# Redesigning a Minibinder Against a DUF35 Domain-Containing Protein

## The two proteins

The target was a DUF35 domain-containing protein from Thermoprotei, and the sequence may be one domain of it. The binder was a 75-residue minibinder.

Target sequence: MVRVQVCRRCGRINLPFKYRCKCGSREFDYIEMNIEGTLVATTKIFITPKGYPSPLLVGLVDAGNLKLLVRLEEEAPVGNVIEVVQADGGVLVGRPKKLVTDGS

Starting binder sequence: SEDDIEDLEDQFKQFEKMMKNMDFDDDDSPIKAEIRLPNGTVIKVVAPGADKESIYKLFYKVFKIFLKVLYNNSN

Here is the predicted structure of the unmutated complex.
């Protein structure tokens, strides 16, 4: 589950939360969503913040209307299905799933 | 799309703010990041050092490569 901001005027889903939506509205609803997407690019970063495992794994996840930067819990190939969750501090974390037709 | 690019820019800006307060470990290797693209290409990124400015440039370069991936998928 990921907590997302939904604009009341245009319906845009915002992550991270915005003070003002791209359409100009300041009126939002906040909901929790299940987010899954396809891993379209990955990186290993060998300079890592203290407290994080090395290498730091970052992925670009295409979830349709959302394109997300996530920290990957484990290495996964491009094309894999990624479940997106929200860790402490609002950090997005990607959990790879097997690359199969049933998806979840 | 242009909206997808702006969203990713907003996500990177939040990461940039977090980086100001982080300490980093470096393994002394010249290759600091490896990026895997949709077409199977692997890009290796070299950084000259482990100071905050070099780390920012490394992350920004990774981000710019991710933007190019989205741009190609949008066009």
């Amino acid at each position: 589950m990921v907590r997302v901001q939904v604009c009341r005027r245009c319906g845009r889903i915002n992550l991270p939360f915005k003070y003002r939506c791209k359409c100009g509205s300041r009126e939002f609803d906040y909901i929790e969503m299940n987010i899954e997407g396809t891993l379209v690019a990955t990186t290993k970063i060998f300079i890592t913040p203290k407290g994080y495992p090395s290498p730091l794994l970052v992925g670009l996840v295409d979830a349709g209307n959302l394109k997300l930067l996530v920290r990957l819990e484990e290495e996964a190939p491009v094309g894999n299905v990624i479940e997106v969750v929200q860790a402490d501090g609002g950090v997005l974390v990607g959990r790879p799933k097997k690359l199969v037709t049933d998806g979840s | 799309s242009e909206d997808d690019i702006e969203d990713l820019e907003d996500q990177f800006k939040q990461f940039e703010k977090m980086m100001k307060n982080m300490d980093f470990d470096d393994d002394d290797s010249p290759i600091k990041a490896e990026i895997r693209l949709p077409n199977g290409t692997v890009i290796k990124v070299v950084a000259p050092g482990a100071d905050k400015e070099s780390i920012y440039k490394l992350f920004y370069k990774v981000f710019k490569i991710f933007l190019k991936v989205l741009y190609n998928n949008s066009n």

Every structure and every binding effect described here was calculated; none was measured in a laboratory.

## The site

The binder met the target with two helices, a strand and the loops between them. Its strand paired backbone to backbone with target residues Thr42, Lys44 and Phe46. Helix 1 carried acidic residues facing target Arg12, Lys18, Lys22 and Lys67, while binder Leu8 lay against target Leu60 and Leu69. Helix 2 covered a largely nonpolar patch that included target Ile45, Ile47, Leu56 and Leu60. The loop before the strand ran along target residues Ile47 to Lys50.

In each round, mutations were made on the best design so far, and the result was compared with that design.

## Round 1: p.Leu58Ile

Leu58, on binder helix 2, rested against target Ile47. Predicted consequence of p.Leu58Ile: preserved binding, at about the same level, so the starting design stayed in place. Ile58 kept only a faint contact with target Ile47. Both side chains are nonpolar and alike in size, which probably explains the small effect.

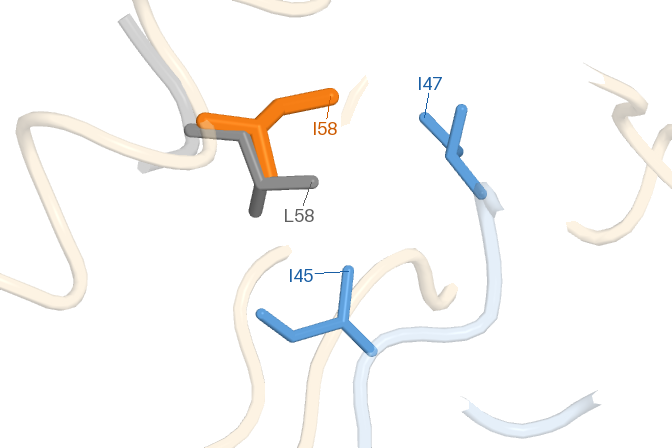
Close-up of p.Leu58Ile near target Ile45 and Ile47, with the old side chain in gray, the new one in orange and the target's residues in blue. These views use one predicted model apiece and draw its polar contacts as dashes; the text goes by what most predictions agree on, which may be fewer bonds.

## Round 2: p.Arg36Thr

Arg36, on the binder strand, shared a backbone hydrogen bond with target Thr42 and held its positive charge close to target Lys44. By the model's reckoning, the p.Arg36Thr variant was about as good a binder as the best design so far, and it was not carried forward. Thr36 kept the backbone bond and touched target Val78. Relief from the like charge may have offset the loss of a longer side chain.

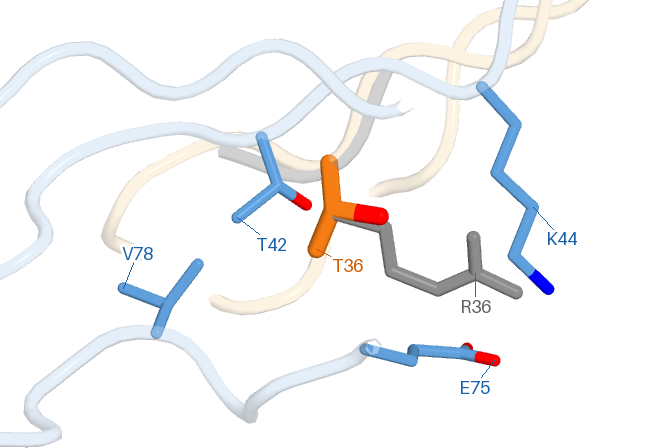
Close-up of p.Arg36Thr with target Thr42, Lys44, Glu75 and Val78.

## Round 3: p.Lys32Pro

Lys32, at the start of the binder strand, shared a backbone hydrogen bond with target Phe46 and lay against target Ile47. With p.Lys32Pro, the binder was predicted to hold the target more tightly, and this variant became the best design so far. Pro32 kept the backbone bond and now lay against the side chain of target Phe46. A compact, uncharged residue probably suits this aromatic neighbor better than lysine does. The gain came despite the loss of a salt bridge between binder Asp4 and target Lys67.

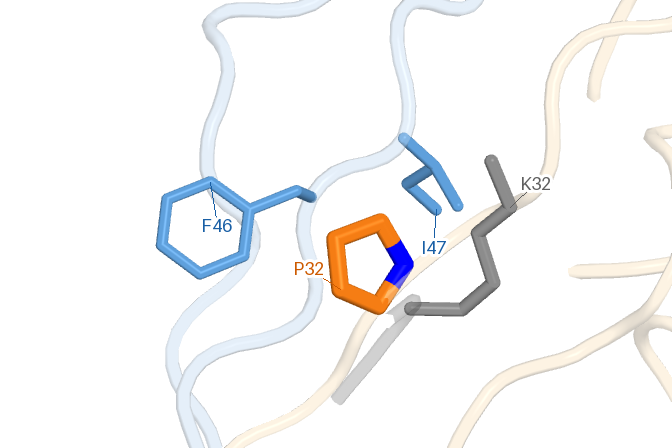
Close-up of p.Lys32Pro with target Phe46 and Ile47.

## Round 4: p.Leu58Glu

The next mutation returned to Leu58, which in the new design made only slight contact with target Ile45. Judged against the best design so far, p.Leu58Glu conferred greatly diminished predicted binding, and Leu58 was kept. The model found no dependable placement for the variant, so its new contacts cannot be read. A negative charge beside a nonpolar patch is a likely cause; isoleucine, which is uncharged, had been tolerated here.

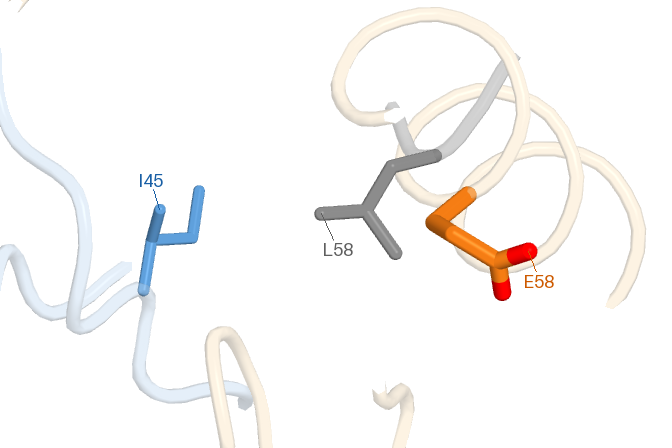
Close-up of p.Leu58Glu with target Ile45.

## Round 5: p.Glu34Asp

Glu34, in the middle of the binder strand, shared a backbone hydrogen bond with target Lys44, and its side chain lay against target Phe46. If the binder took on p.Glu34Asp, its engagement with the target would likely be impaired, the model indicated, and the mutation was dropped. Asp34 kept the bond to Lys44 and added one from its backbone to target Thr43, but no longer touched Phe46. Aspartate has the same charge on a shorter side chain, so lost reach is the probable reason.

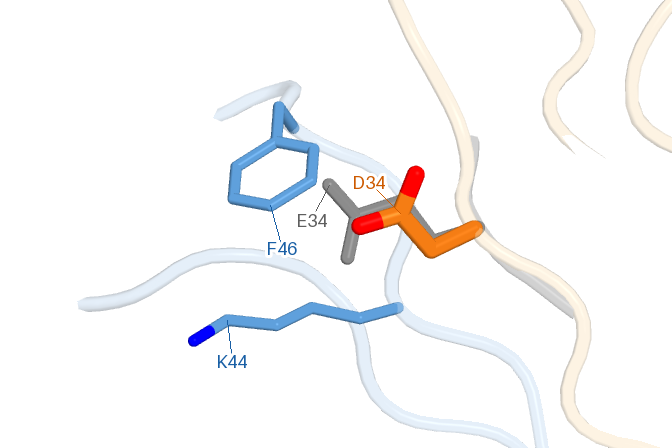
Close-up of p.Glu34Asp with target Lys44 and Phe46.

## Round 6: p.Asp7Glu/p.Leu37Phe

Two mutations were made together. Asp7, on binder helix 1, formed a salt bridge with target Arg12; Leu37, at the end of the strand, brushed target Val40 and Val78. Predicted consequence of p.Asp7Glu/p.Leu37Phe: much weaker binding, so both original residues stayed. No reliable pose emerged, leaving no contacts to explain the drop. Glutamate keeps the charge and phenylalanine stays nonpolar, but both are larger, and crowding is one possibility. The pair does not show which mutation mattered.

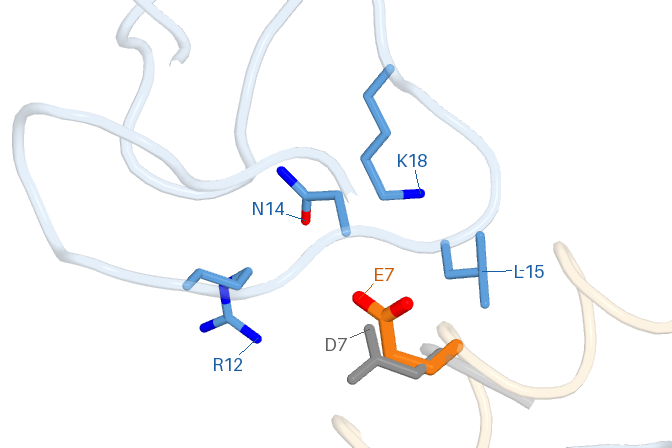
Close-up of p.Asp7Glu with target Arg12, Asn14, Leu15 and Lys18.

## Round 7: p.Met22Phe

Met22, in the binder loop after helix 1, touched target Pro49 and Tyr52. By the model's reckoning, the p.Met22Phe variant bound about as well as the best design so far, and methionine was retained. Phe22 kept both contacts and added target Ile47 and Leu56, while binder Phe66 lost its contact with target Val58. Both side chains are large and nonpolar, which fits the level result.

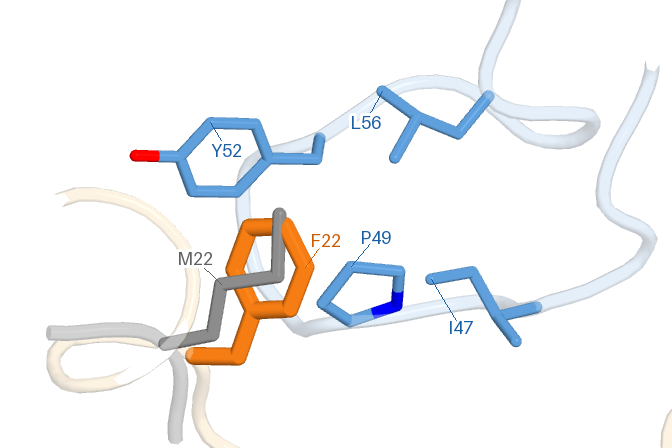
Close-up of p.Met22Phe with target Ile47, Pro49, Tyr52 and Leu56.

## Round 8: p.Phe59Gly

Phe59, on binder helix 2, lay against target Ile45 and Leu56. With p.Phe59Gly, the binder was predicted to hold the target more loosely, and Phe59 was kept. Gly59 made no lasting contact with the target. Binder Met19 reached Leu56 and binder Asp23 gained a salt bridge with target Lys50, yet neither made up the deficit. Removing a large nonpolar side chain from a nonpolar patch is the likely reason.

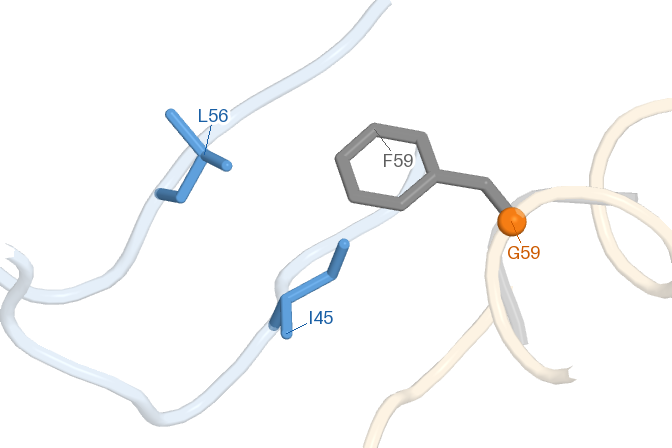
Close-up of p.Phe59Gly with target Ile45 and Leu56.

## Round 9: p.Glu6Met/p.Val62Asn

This round changed both helices. Glu6, on helix 1, formed a salt bridge with target Lys22; Val62, on helix 2, lay against target Thr43. Judged against the best design so far, p.Glu6Met/p.Val62Asn conferred far poorer predicted binding, and neither mutation was kept. The model gave no trustworthy pose. One mutation removed a charge facing a lysine and the other put a polar group in a nonpolar position; either could have done harm, and the round cannot separate them.

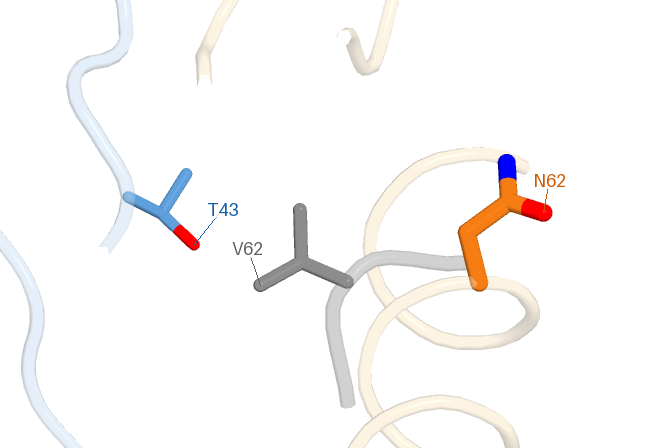
Close-up of p.Val62Asn near target Thr43, with the variant laid onto the earlier design's pose.

## Round 10: p.Leu8Met/p.Asp23Glu

Leu8, on binder helix 1, touched target Leu60, Lys67, Leu68 and Leu69. Asp23, in the loop, lay against target Lys50 and shared a backbone hydrogen bond with it. If the binder took on p.Leu8Met/p.Asp23Glu, its engagement with the target would likely be preserved, the model indicated, with no gain to carry forward. Both new residues kept their predecessors' contacts. Each swap preserved chemical character, nonpolar for nonpolar and acid for acid, which probably accounts for the result.

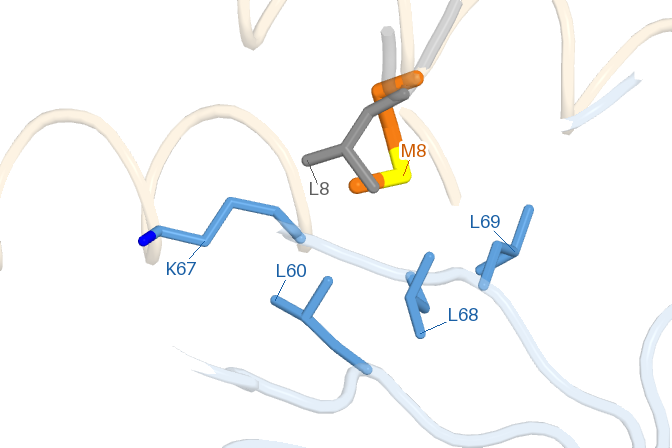
Close-up of p.Leu8Met with target Leu60, Lys67, Leu68 and Leu69.

## Round 11: p.Asp3Trp/p.Ile35Gln

Asp3, near the start of binder helix 1, formed a salt bridge with target Lys22. Ile35, on the strand, lay against target Thr43. Predicted consequence of p.Asp3Trp/p.Ile35Gln: much weaker binding, so both mutations were discarded. Trp3 lay against target Asp62 and Lys67, and Gln35 hydrogen-bonded to Thr43 while still touching it. Binder Glu6 lost its own salt bridge with Lys22, though binder Asp4 gained one. Losing an acid near a lysine may have contributed, but the two mutations' effects cannot be told apart.

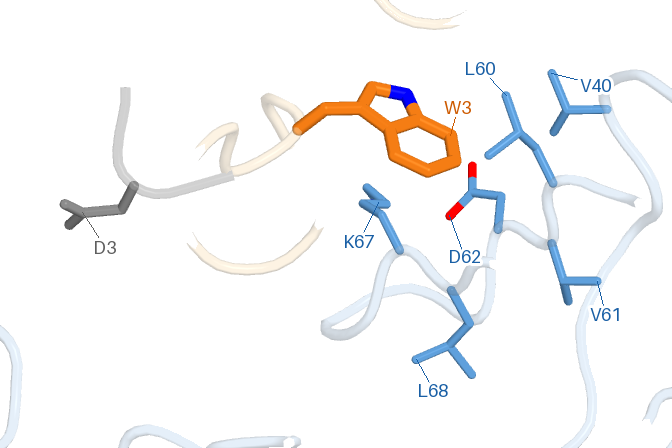
Close-up of p.Asp3Trp with target Val40, Leu60, Val61, Asp62, Lys67 and Leu68, the old binder laid onto the new pose.

## Round 12: p.Leu8Ile

Leu8 was tested again, this time alone, from the same four contacts with target Leu60, Lys67, Leu68 and Leu69. By the model's reckoning, the p.Leu8Ile variant was about as good a binder as the best design so far, which remained unchanged. Ile8 kept every contact except Leu60. As with methionine, a nonpolar side chain of similar size seems to have been enough.

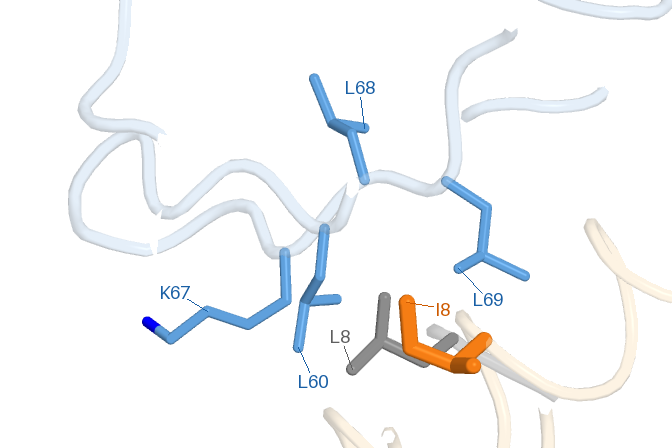
Close-up of p.Leu8Ile with target Leu60, Lys67, Leu68 and Leu69.

## Round 13: p.Phe24Asp

Phe24, in the binder loop leading to the strand, lay against target Pro49. With p.Phe24Asp, the binder was predicted to hold the target more loosely, and Phe24 stayed. Asp24 made no lasting contact. Nearby, binder Asp23 lost its backbone hydrogen bond with target Lys50, and binder Asp25 lost its salt bridge with the same lysine. Exchanging an aromatic side chain for a small charged one probably cost the nonpolar contact with proline.

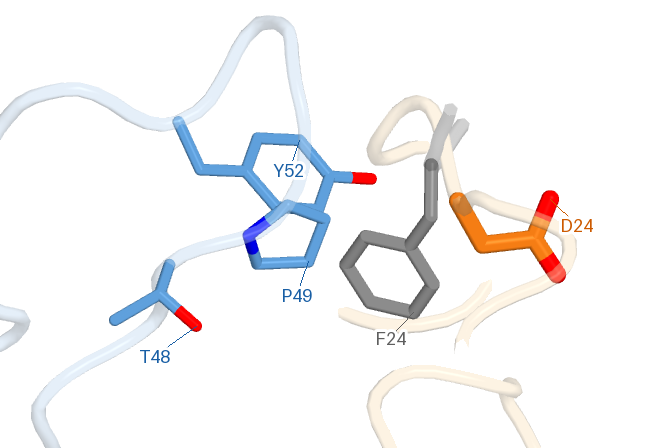
Close-up of p.Phe24Asp with target Thr48, Pro49 and Tyr52.

## Round 14: p.Asp51Thr/p.Ile55Phe

Asp51, in the loop before binder helix 2, and Ile55, early in that helix, both lacked a lasting contact with the target. Judged against the best design so far, p.Asp51Thr/p.Ile55Phe conferred improved predicted binding, and the double variant became the new best. Phe55 reached target Ile45, Pro49 and Leu56, whereas Thr51 still touched nothing. The larger aromatic side chain plausibly helped by filling a nonpolar area, but a share from Thr51 cannot be excluded.

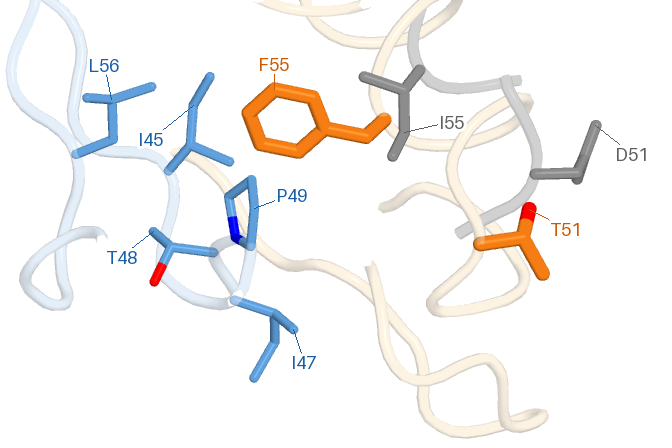
Close-up of p.Asp51Thr/p.Ile55Phe with target Ile45, Ile47, Thr48, Pro49 and Leu56.

## Round 15: p.Ile31Ala

Ile31, just before Pro32 on the binder strand, lay against target Ile47. If the binder took on p.Ile31Ala, its engagement with the target would likely be badly impaired, the model indicated, and isoleucine was kept. Ala31 still touched Ile47, and binder Phe55 and Leu58 now reached it too. Alanine's smaller nonpolar surface may be part of the cause, but the contacts do not explain so large a drop.

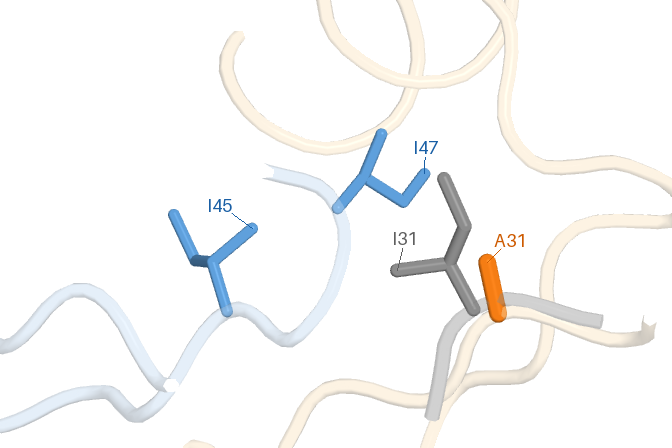
Close-up of p.Ile31Ala with target Ile45 and Ile47.

## Round 16: p.Phe66Val

Phe66, on binder helix 2, touched target Ala41, Thr42, Thr43, Val58, Gly59, Leu60 and Leu69. Predicted consequence of p.Phe66Val: preserved binding, about level, so Phe66 remained. Val66 made only faint contact with Ala41, Thr43 and Leu60. Valine is still nonpolar, but the contacts alone do not show why so much lost surface cost so little.

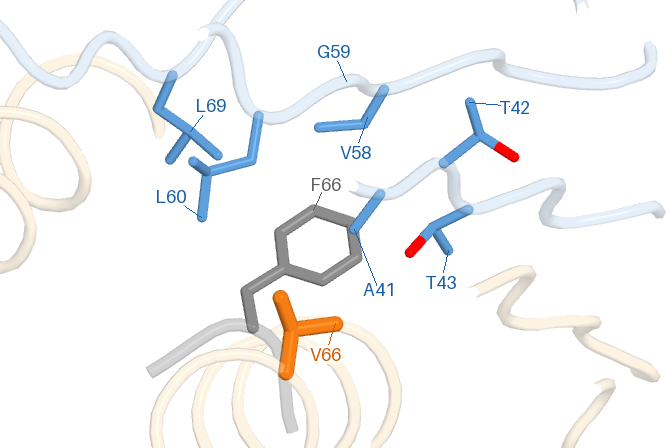
Close-up of p.Phe66Val with target Ala41, Thr42, Thr43, Val58, Gly59, Leu60 and Leu69.

## Round 17: p.Met22Tyr

Met22, in the loop after helix 1, now touched only target Pro49. By the model's reckoning, the p.Met22Tyr variant was a stronger binder than the best design so far, and it took that place. Tyr22 touched target Pro49, Gly51 and Tyr52. Tyrosine joins an aromatic ring to a polar hydroxyl, a mixture that may suit this loop. Phenylalanine had only drawn level here, though in an earlier design, so aromaticity alone may not account for the gain.

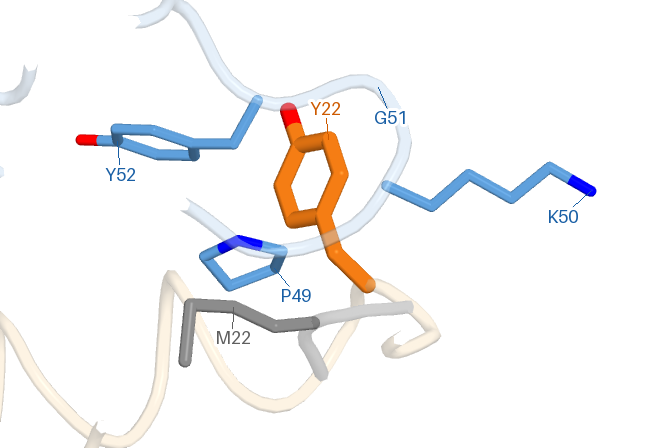
Close-up of p.Met22Tyr with target Pro49, Lys50, Gly51 and Tyr52.

## The final design

The design from the last round was the overall best. It carried p.Met22Tyr, p.Lys32Pro, p.Asp51Thr and p.Ile55Phe, and was predicted to bind far better than the starting design, through an interface modelled with confidence.

Final binder sequence: SEDDIEDLEDQFKQFEKMMKNYDFDDDDSPIPAEIRLPNGTVIKVVAPGATKESFYKLFYKVFKIFLKVLYNNSN

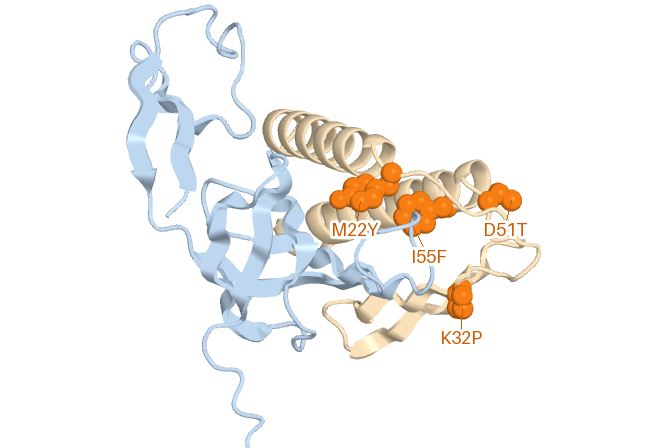
The whole final complex, with the target in pale blue, the binder in pale orange and the side chains that differ from the start as orange spheres.

## What this target wants from a binder

The predictions favor a nonpolar helix 2. Phenylalanine at 59 was preferred to glycine, and phenylalanine at 55 looks useful against target Ile45, Pro49 and Leu56, although it arrived together with Thr51. Position 58 accepted leucine or isoleucine but not glutamate, and position 66 accepted phenylalanine or valine.

On the strand, the predictions favor isoleucine over alanine at 31, proline over lysine at 32 beside target Phe46, and glutamate over the shorter aspartate at 34. Position 36 looks tolerant, as threonine matched arginine.

In the loop after helix 1, the predictions favor tyrosine at 22, near target Pro49, Gly51 and Tyr52, and an aromatic residue rather than an acid at 24.

Helix 1 appears to want a mid-sized nonpolar residue at 8 and acids facing target Arg12, Lys18 and Lys22. The case for the acids at 3, 6 and 7 is only suggestive, because each was changed alongside a second residue. The same doubt covers Ile35, Leu37 and Val62.

The clearest things to avoid are a charge on the nonpolar face of helix 2 or at position 24, and the loss of nonpolar bulk at 31 or 59.